A tryptophan on one of the target's helices sits amid the binding site, with arginines nearby and a hydrophobic patch to one side. The target is an HTH merR-type domain-containing protein, and the binder is a 75-residue minibinder. All structures and outcomes here come from a structure prediction model, not from measurement, and real binding may differ.

Target sequence: MSQSLTQTRYTISEVEARTGLTQHTLRWYERIGLMPHVDRSHSGQRRFTDKDLDWLAFVGKLRTTGMSVADMVRYAELVREGDHTVGERRALLERTRREVRTRITELTDALAVLDYKIGTYTADTAAKNTVSGKAQR

Starting binder: SEEEEEEEDEDLAIDALIEQEEEENLTFEEGEKYMQQFIREYKEKRRRKGGPASAEEKREFAREFMERVKEELRQ

Predicted starting complex, target first:
């Protein structure tokens, strides 16, 4: 039977409540071309679907990678153009993946330095306690 | 309605801002911050003028705003 009877349409206020993105941010996302075509009611009010919420969640993940606004807008443009752009979309995401992997390596290296330094303070504390215990015999 | 016209007018002002941003490689945090600041300033301009800025006025306002942003980013 028709799925339209069960499909939820969200107002911008409801999307704000669900996503934590302000209404001005959601309008800005639409205006810069980051959103798929957002439906409008007969009175001109924006209406969002579950597919739009899924897209916003994806955008949120890519936002955390440090992807620029321009790159994400370009990605959205390629999506709207259809299947012939899949290679270009992949290349864009692969560049982002490399940047993320580089950052993970940097953080992993920094963590190793931190762990080593913490260990020296723990070992120094244990050595002092051991010497003190022996002296107090 | 008046709220609907104001929102549409603000969207047109945002379009003018976006045209000026095309050469900047902003993070989402920067873009969001500057968009919010721009809209706040445009609302005040609209209030003082007593109505919407013309398309030409919006472009000049956005250009002047983006010159300030570019200076801040160079700092």
């Amino acid at each position: 039977m028709s799925q339209s009877l069960t499909q939820t349409r969200y107002t911008i206020s409801e999307v704000e409540a669900r996503t934590g993105l302000t209404q001005h941010t959601l309008r800005w996302y639409e205006r810069i071309g980051l959103m798929p075509h957002v439906d409008r009611s007969h009175s001109g009010q924006r209406r969002f679907t579950d597919k739009d919420l899924d897209w916003l969640a994806f955008v949120g993940k890519l936002r955390t990678t440090g992807m620029s606004v321009a790159d994400m807008v370009r990605y959205a443009e390629l999506v709207r153009e259809g299947d012939h752009t899949v290679g270009e979309r992949r290349a864009l995401l692969e560049r982002t993946r490399r940047e993320v992997r580089t950052r993970i390596t940097e953080l992993t290296d920094a963590l190793a330095v931190l762990d080593y330094k913490i260990g020296t303070y723990t070992a120094d504390t244990a050595a002092k306690n051991t010497v003190s215990g022996k002296a107090q015999r | 309605s008046e709220e609907e016209e104001e929102e549409e007018d603000e969207d047109l002002a945002i379009d003018a801002l976006i045209e000026q941003e095309e050469e900047e490689n902003l993070t989402f945090e920067e873009g969001e911050k500057y968009m919010q600041q721009f809209i706040r300033e445009y609302k005040e301009k609209r209030r003082r003028k007593g109505g919407p800025a013309s398309a030409e006025e919006k472009r000049e306002f956005a250009r002047e705003f983006m010159e300030r942003v570019k200076e801040e980013l160079r700092q």

In the starting model, the binder's first helix sets E10, D11 and D15 against the target's arginines R27, R46 and R31. Its second helix lays M35 by the tryptophan, target W28, and puts F28 into the patch around target Y29, V69 and M72. Each candidate is one mutation of the reference, meaning the best design so far.

## Candidate 1: D15Q

Here is what D15Q is predicted to do to this binder: it lowers affinity sharply. Binder D15, on the first helix, forms a salt bridge with target R31, whereas glutamine only grazes that arginine. An amide can hydrogen-bond but has no charge, so the lost ion pair is the likely cost. The starting design remains the reference.

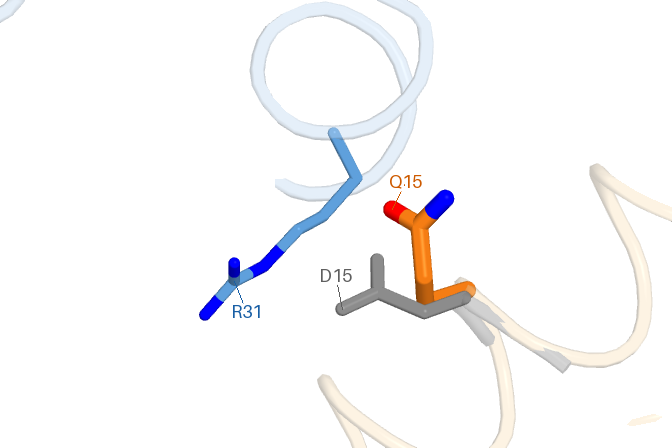
D15Q beside target R31, with the old side chain in gray, the new one in orange and the target in blue. Each close-up shows one of several predicted models, with close polar atoms joined by dashes; the discussion ignores those that don't recur across predictions.

## Candidate 2: Q36E

The modelled grip of the Q36E variant on the target tightens. Binder Q36, on the second helix, only brushes target T22 and T25. Glutamate hydrogen-bonds to both and rests against T22, probably because a carboxylate is a strong acceptor for threonine hydroxyls. Binder I14, I18 and F28 also settle against target W28, while the E7 backbone bond to target R27 and the E29 salt bridge to target R63 drop out. This candidate becomes the reference.

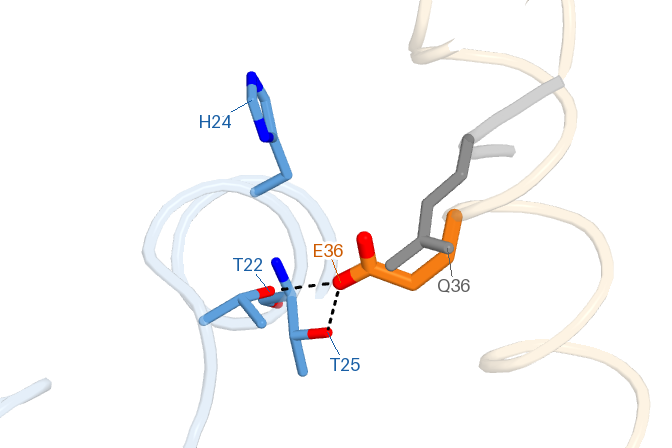
Q36E with target T22, H24 and T25.

## Candidate 3: E29D

The predicted binding outlook for E29D is negative. Binder E29, early in the second helix, skims target R63 and T64, and aspartate actually gains a salt bridge with R63. However, binder I14, I18 and F28 all lose contact with target W28. The shorter side chain may reach its partner at the expense of packing elsewhere, and aspartate is also less suited to a helix. The reference keeps E29.

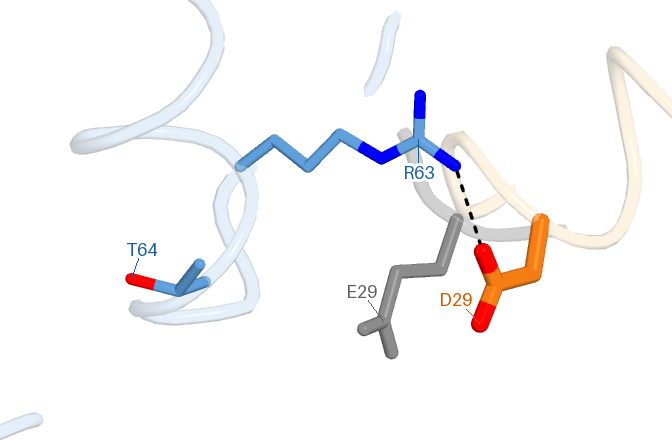
E29D with target R63 and T64.

## Candidate 4: E4Q

E4Q leaves predicted affinity about where it was. Near the start of the binder's first helix, E4 lies just within reach of target S43 and Q45, and glutamine keeps only a faint touch on S43. This charge seems to contribute little at the edge of the site. The mutation is not carried forward.

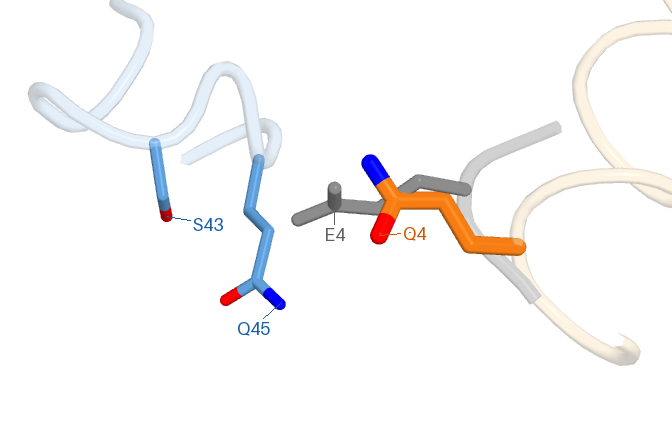
E4Q with target S43 and Q45.

## Candidate 5: E10R

The computed grip of the E10R variant loosens greatly. Binder E10, on the first helix, hydrogen-bonds to target H24 and forms a salt bridge with target R27. Arginine finds no stable partner, presumably because it brings positive charge to an already positive surface. Binder I14 and F28 also leave target W28, and F28 loses its backbone hydrogen bond to target M67. E10 stays.

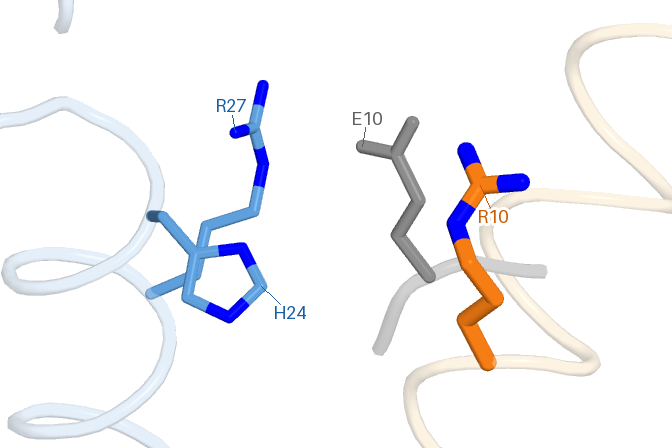
E10R with target H24 and R27.

## Candidate 6: G31L

For G31L, the predicted outlook is strongly negative. Binder G31, on the second helix, makes only glancing contact with target W28 and V69. Leucine presses against both, but binder I14 and F28 lose their contact with W28, and the F28 backbone bond to target M67 goes too. What looks like a gap to fill may be clearance the helix needs to sit close. The reference is unchanged.

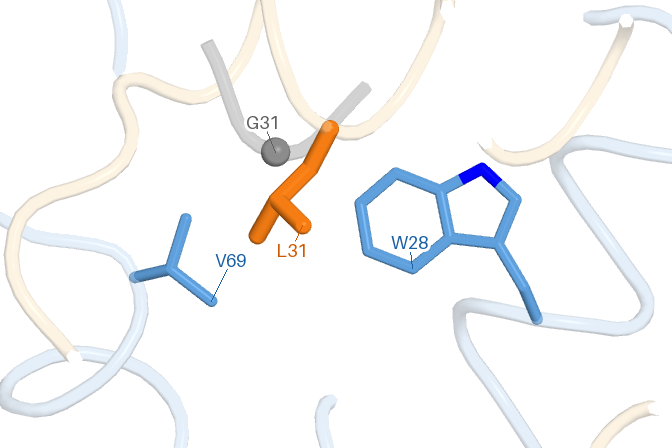
G31L with target W28 and V69.

## Candidate 7: G31Y

G31Y is expected to lower affinity by a wide margin. Unlike glycine, tyrosine both leans on target W28 and hydrogen-bonds to it. The binder's first helix rearranges its contacts: I18 leaves target W28 and R31, and D11 trades its salt bridge with target R46 for one with R31. Aliphatic and aromatic replacements both fare poorly, which suggests that bulk itself is the problem. Glycine is retained.

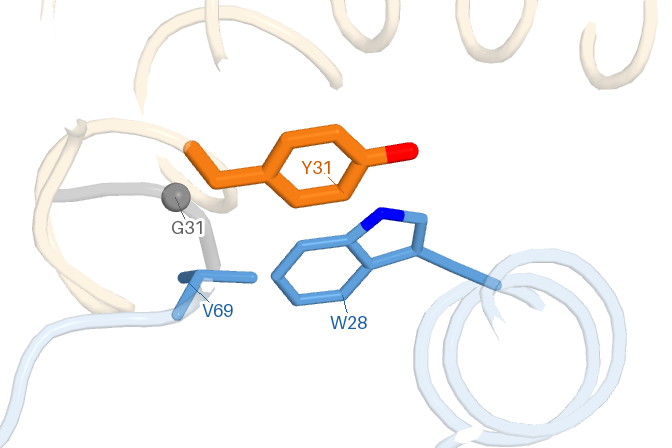
G31Y with target W28 and V69.

## Candidate 8: D15R

With D15R, the modelled grip becomes much looser. The salt bridge from binder D15 to target R31 gives way to two arginines in close proximity, which should repel. Binder D11 picks up a bridge to R31, apparently without making up the loss. Together with D15Q, this points to a need for negative charge here, and D15 stays.

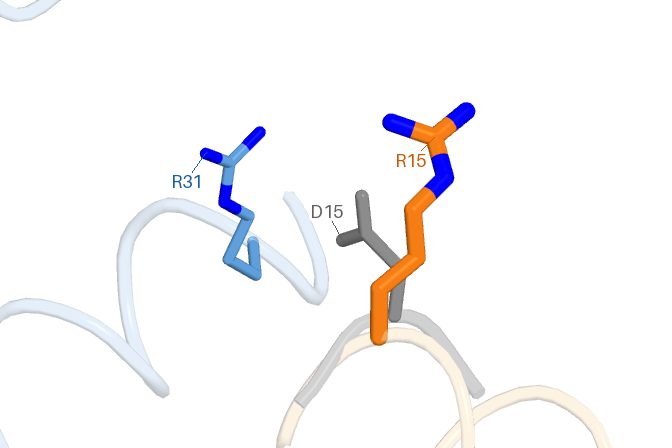
D15R with target R31.

## Candidate 9: M35A

The predicted outlook for M35A is neutral. Binder M35, on the second helix, lies across target H24, T25 and W28, while alanine reaches only W28. New hydrogen bonds from binder E21 to target W28 and from binder E36 to target H24 may offset the lost packing. Binder F28 also loses its contact with target W28 and its backbone bond to target M67, so those losses do not always signal a weaker design. The reference keeps methionine.

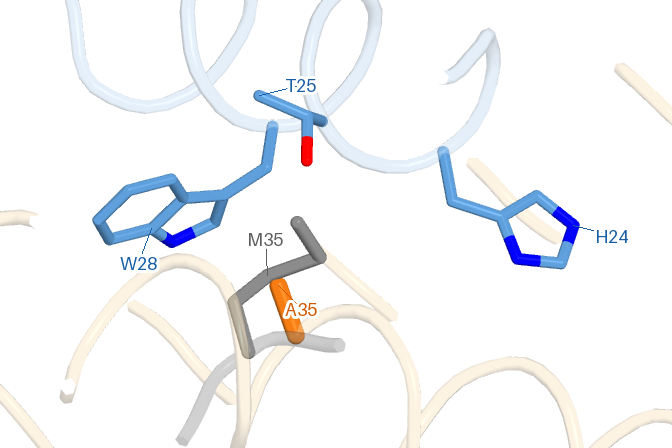
M35A with target H24, T25 and W28.

## Candidate 10: E29W

In the model, E29W cuts affinity steeply. Tryptophan lies against target R63, which binder E29 only skims, but binder E7 loses its packing with target R27 and binder F28 loses its links to target W28 and M67. A large ring may unsettle this end of the second helix. Both replacements at this position add contact with R63, yet both fare worse than glutamate, which is kept.

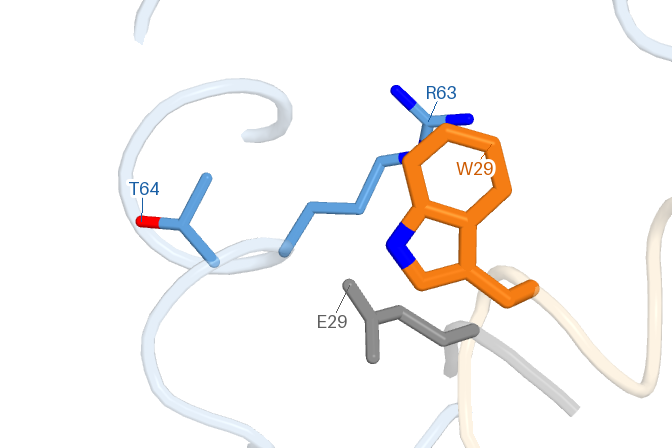
E29W with target R63 and T64.

## Candidate 11: D15Q with E36 present

The predicted grip of the D15Q variant, now built on the Q36E reference, loosens drastically. Again the salt bridge with target R31 dwindles to a marginal contact. Binder N25 gains a hydrogen bond to target S68, while binder F28 slips from target W28 and M67. The gain from E36 does not appear to make the D15 charge dispensable, and the reference stands.

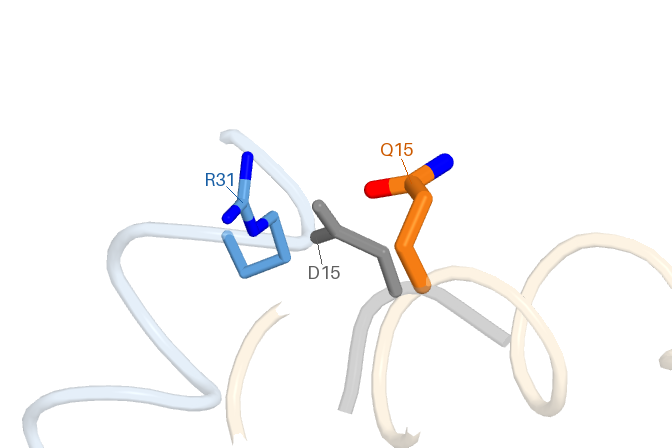
D15Q on the Q36E background, with target R31.

## Candidate 12: I39V

The computed outlook for I39V is negative. Binder I39, further along the second helix, rests against target H24, and so does valine. Elsewhere, binder E7 loses its salt bridge and packing with target R27, and binder I14 leaves target W28, though new hydrogen bonds appear. The local contact does not explain the drop, but valine's shorter reach or lower helix propensity could contribute. I39 stays.

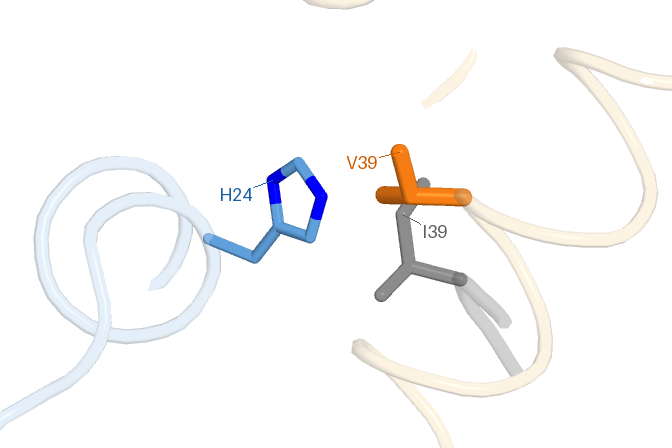
I39V with target H24.

## Candidate 13: E32V

E32V has no clear effect on predicted affinity. Binder E32, on the second helix, touches target W28, hydrogen-bonds to target Y29 and forms a salt bridge with target R63. Valine keeps only nonpolar contact with W28 and R63. Binder E29 now bridges to R63, so a neighbouring acid may be covering the loss. The mutation is not adopted.

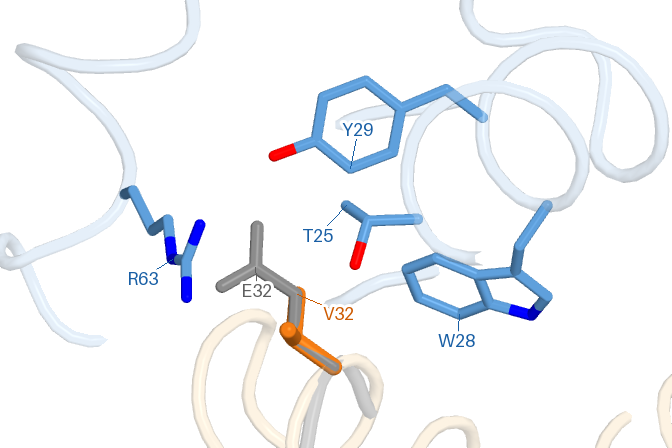
E32V with target T25, W28, Y29 and R63.

## Candidate 14: N25D

The modelled grip of the N25D variant slackens severely. Binder N25, in the loop between the first two helices, only just meets target S68, and aspartate makes a hydrogen bond to it. Meanwhile binder I18 and F28 leave target W28, and the F28 backbone bond to target M67 disappears. Extra charge may distort this already acidic stretch, though the contacts do not establish the cause. N25 is kept.

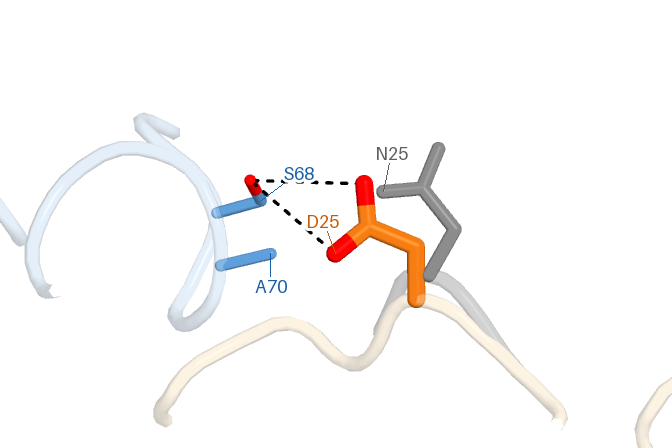
N25D with target S68 and A70.

## Candidate 15: F28L

F28L has a positive predicted binding outlook. Binder F28, at the start of the second helix, contacts target W28, Y29, L34, V59, R63, V69 and M72. Leucine gives up L34, V59 and V69 but holds the rest, along with the backbone bond to target M67, and binder E29 regains its salt bridge with target R63. A smaller, more flexible hydrophobe may let the helix seat more comfortably. This candidate becomes the reference, carrying Q36E with it.

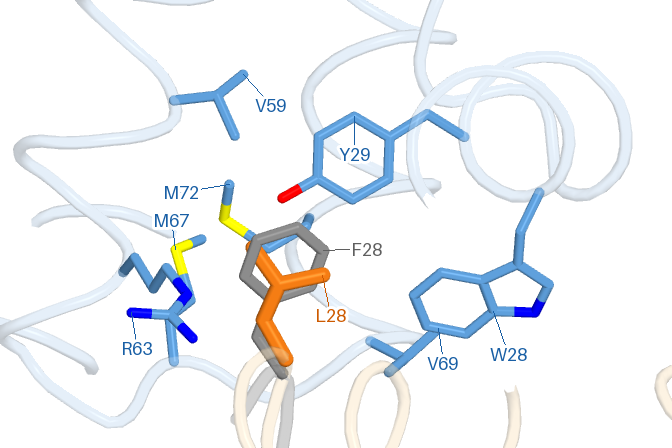
F28L with target W28, Y29, V59, R63, M67, V69 and M72.

## Candidate 16: L28H

L28H is predicted to reduce affinity heavily. Histidine hydrogen-bonds to target Y29 and touches target R63, V69 and M72, but lacks leucine's contact with target W28 and its backbone bond to target M67. A polar ring probably pays too much to shed water in a patch that accepts both phenylalanine and leucine. L28 stays.

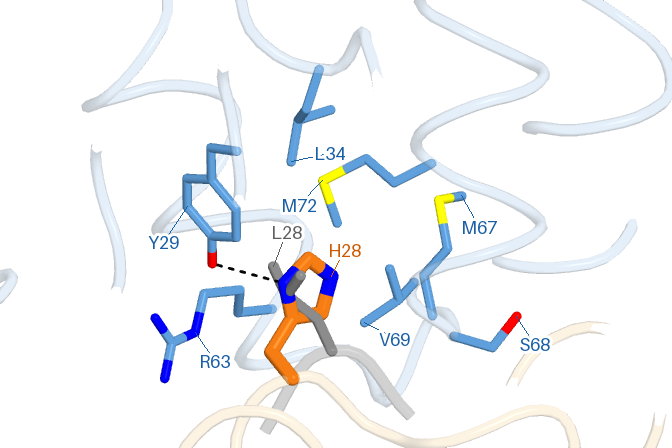
L28H with target Y29, L34, R63, M67, S68, V69 and M72.

## Candidate 17: E7Y

The E7Y variant's computed grip loosens. On the binder's first helix, tyrosine preserves the packing and backbone hydrogen bond that E7 makes with target R27, but swaps the salt bridge with target R46 for a hydrogen bond to target Q23. A neutral hydroxyl seems a poor exchange for a carboxylate among these arginines. The reference keeps E7.

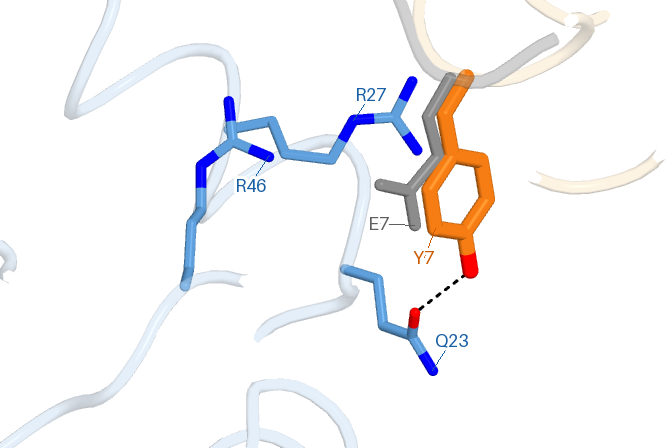
E7Y with target Q23, R27 and R46.

## Candidate 18: M35A with L28 present

On the reference carrying L28 and E36, the predicted outlook for M35A is neutral. Alanine again keeps target W28 while letting go of target H24 and T25. Binder E36 gains a hydrogen bond to H24 as binder E10 loses one, and binder D11 adds a salt bridge to target R40. Similar outcomes on both backgrounds suggest that methionine's length is dispensable, but with no gain the reference stands.

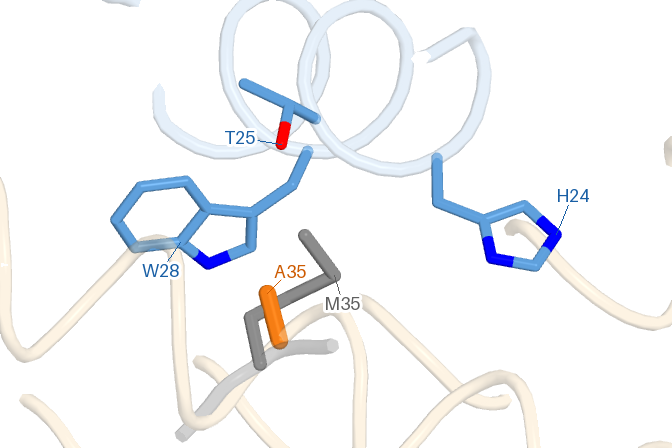
M35A on the F28L and Q36E background, with target H24, T25 and W28.

## The resulting design

The best design overall is candidate 15, which combines Q36E and F28L. Its interface is modelled with confidence, and it is predicted to bind far better than the starting binder.

Final binder: SEEEEEEEDEDLAIDALIEQEEEENLTLEEGEKYMEQFIREYKEKRRRKGGPASAEEKREFAREFMERVKEELRQ

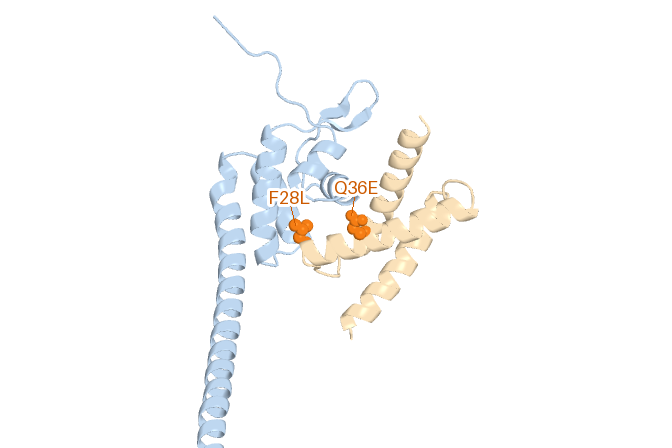
The final complex, with the target in pale blue, the binder in pale orange and the side chains that differ from the start as orange spheres.

## What this target wants

The predictions favor an acidic first helix facing the target's arginines. Binder D15 pairs with target R31, and binder E10 with target R27 and H24. Binder E7 and D11 engage target R27 and R46, although D11 is untested. Removing the charge at binder position 7 or 15 is unfavorable, and reversing it at 10 or 15 is strongly so.

On the second helix, the predictions favor a medium-sized hydrophobe at position 28, with leucine ahead of phenylalanine and histidine far behind. They also favor glycine at 31, leaving room by target W28, and glutamate at 36 for target T22 and T25. Binder I14 and I18, both untested, complete the packing around target W28. Glutamate at 29, asparagine at 25 and isoleucine at 39 each outperform the replacements tried, while binder E4, E32 and M35 tolerate glutamine, valine and alanine respectively.

The modelled results argue against positive charge near the target's arginines, bulk at binder positions 29 and 31, a polar ring at 28 and an acid at 25. They also caution against judging a mutation by the contact it adds, since several candidates gain a hydrogen bond or salt bridge and are still predicted to bind less well.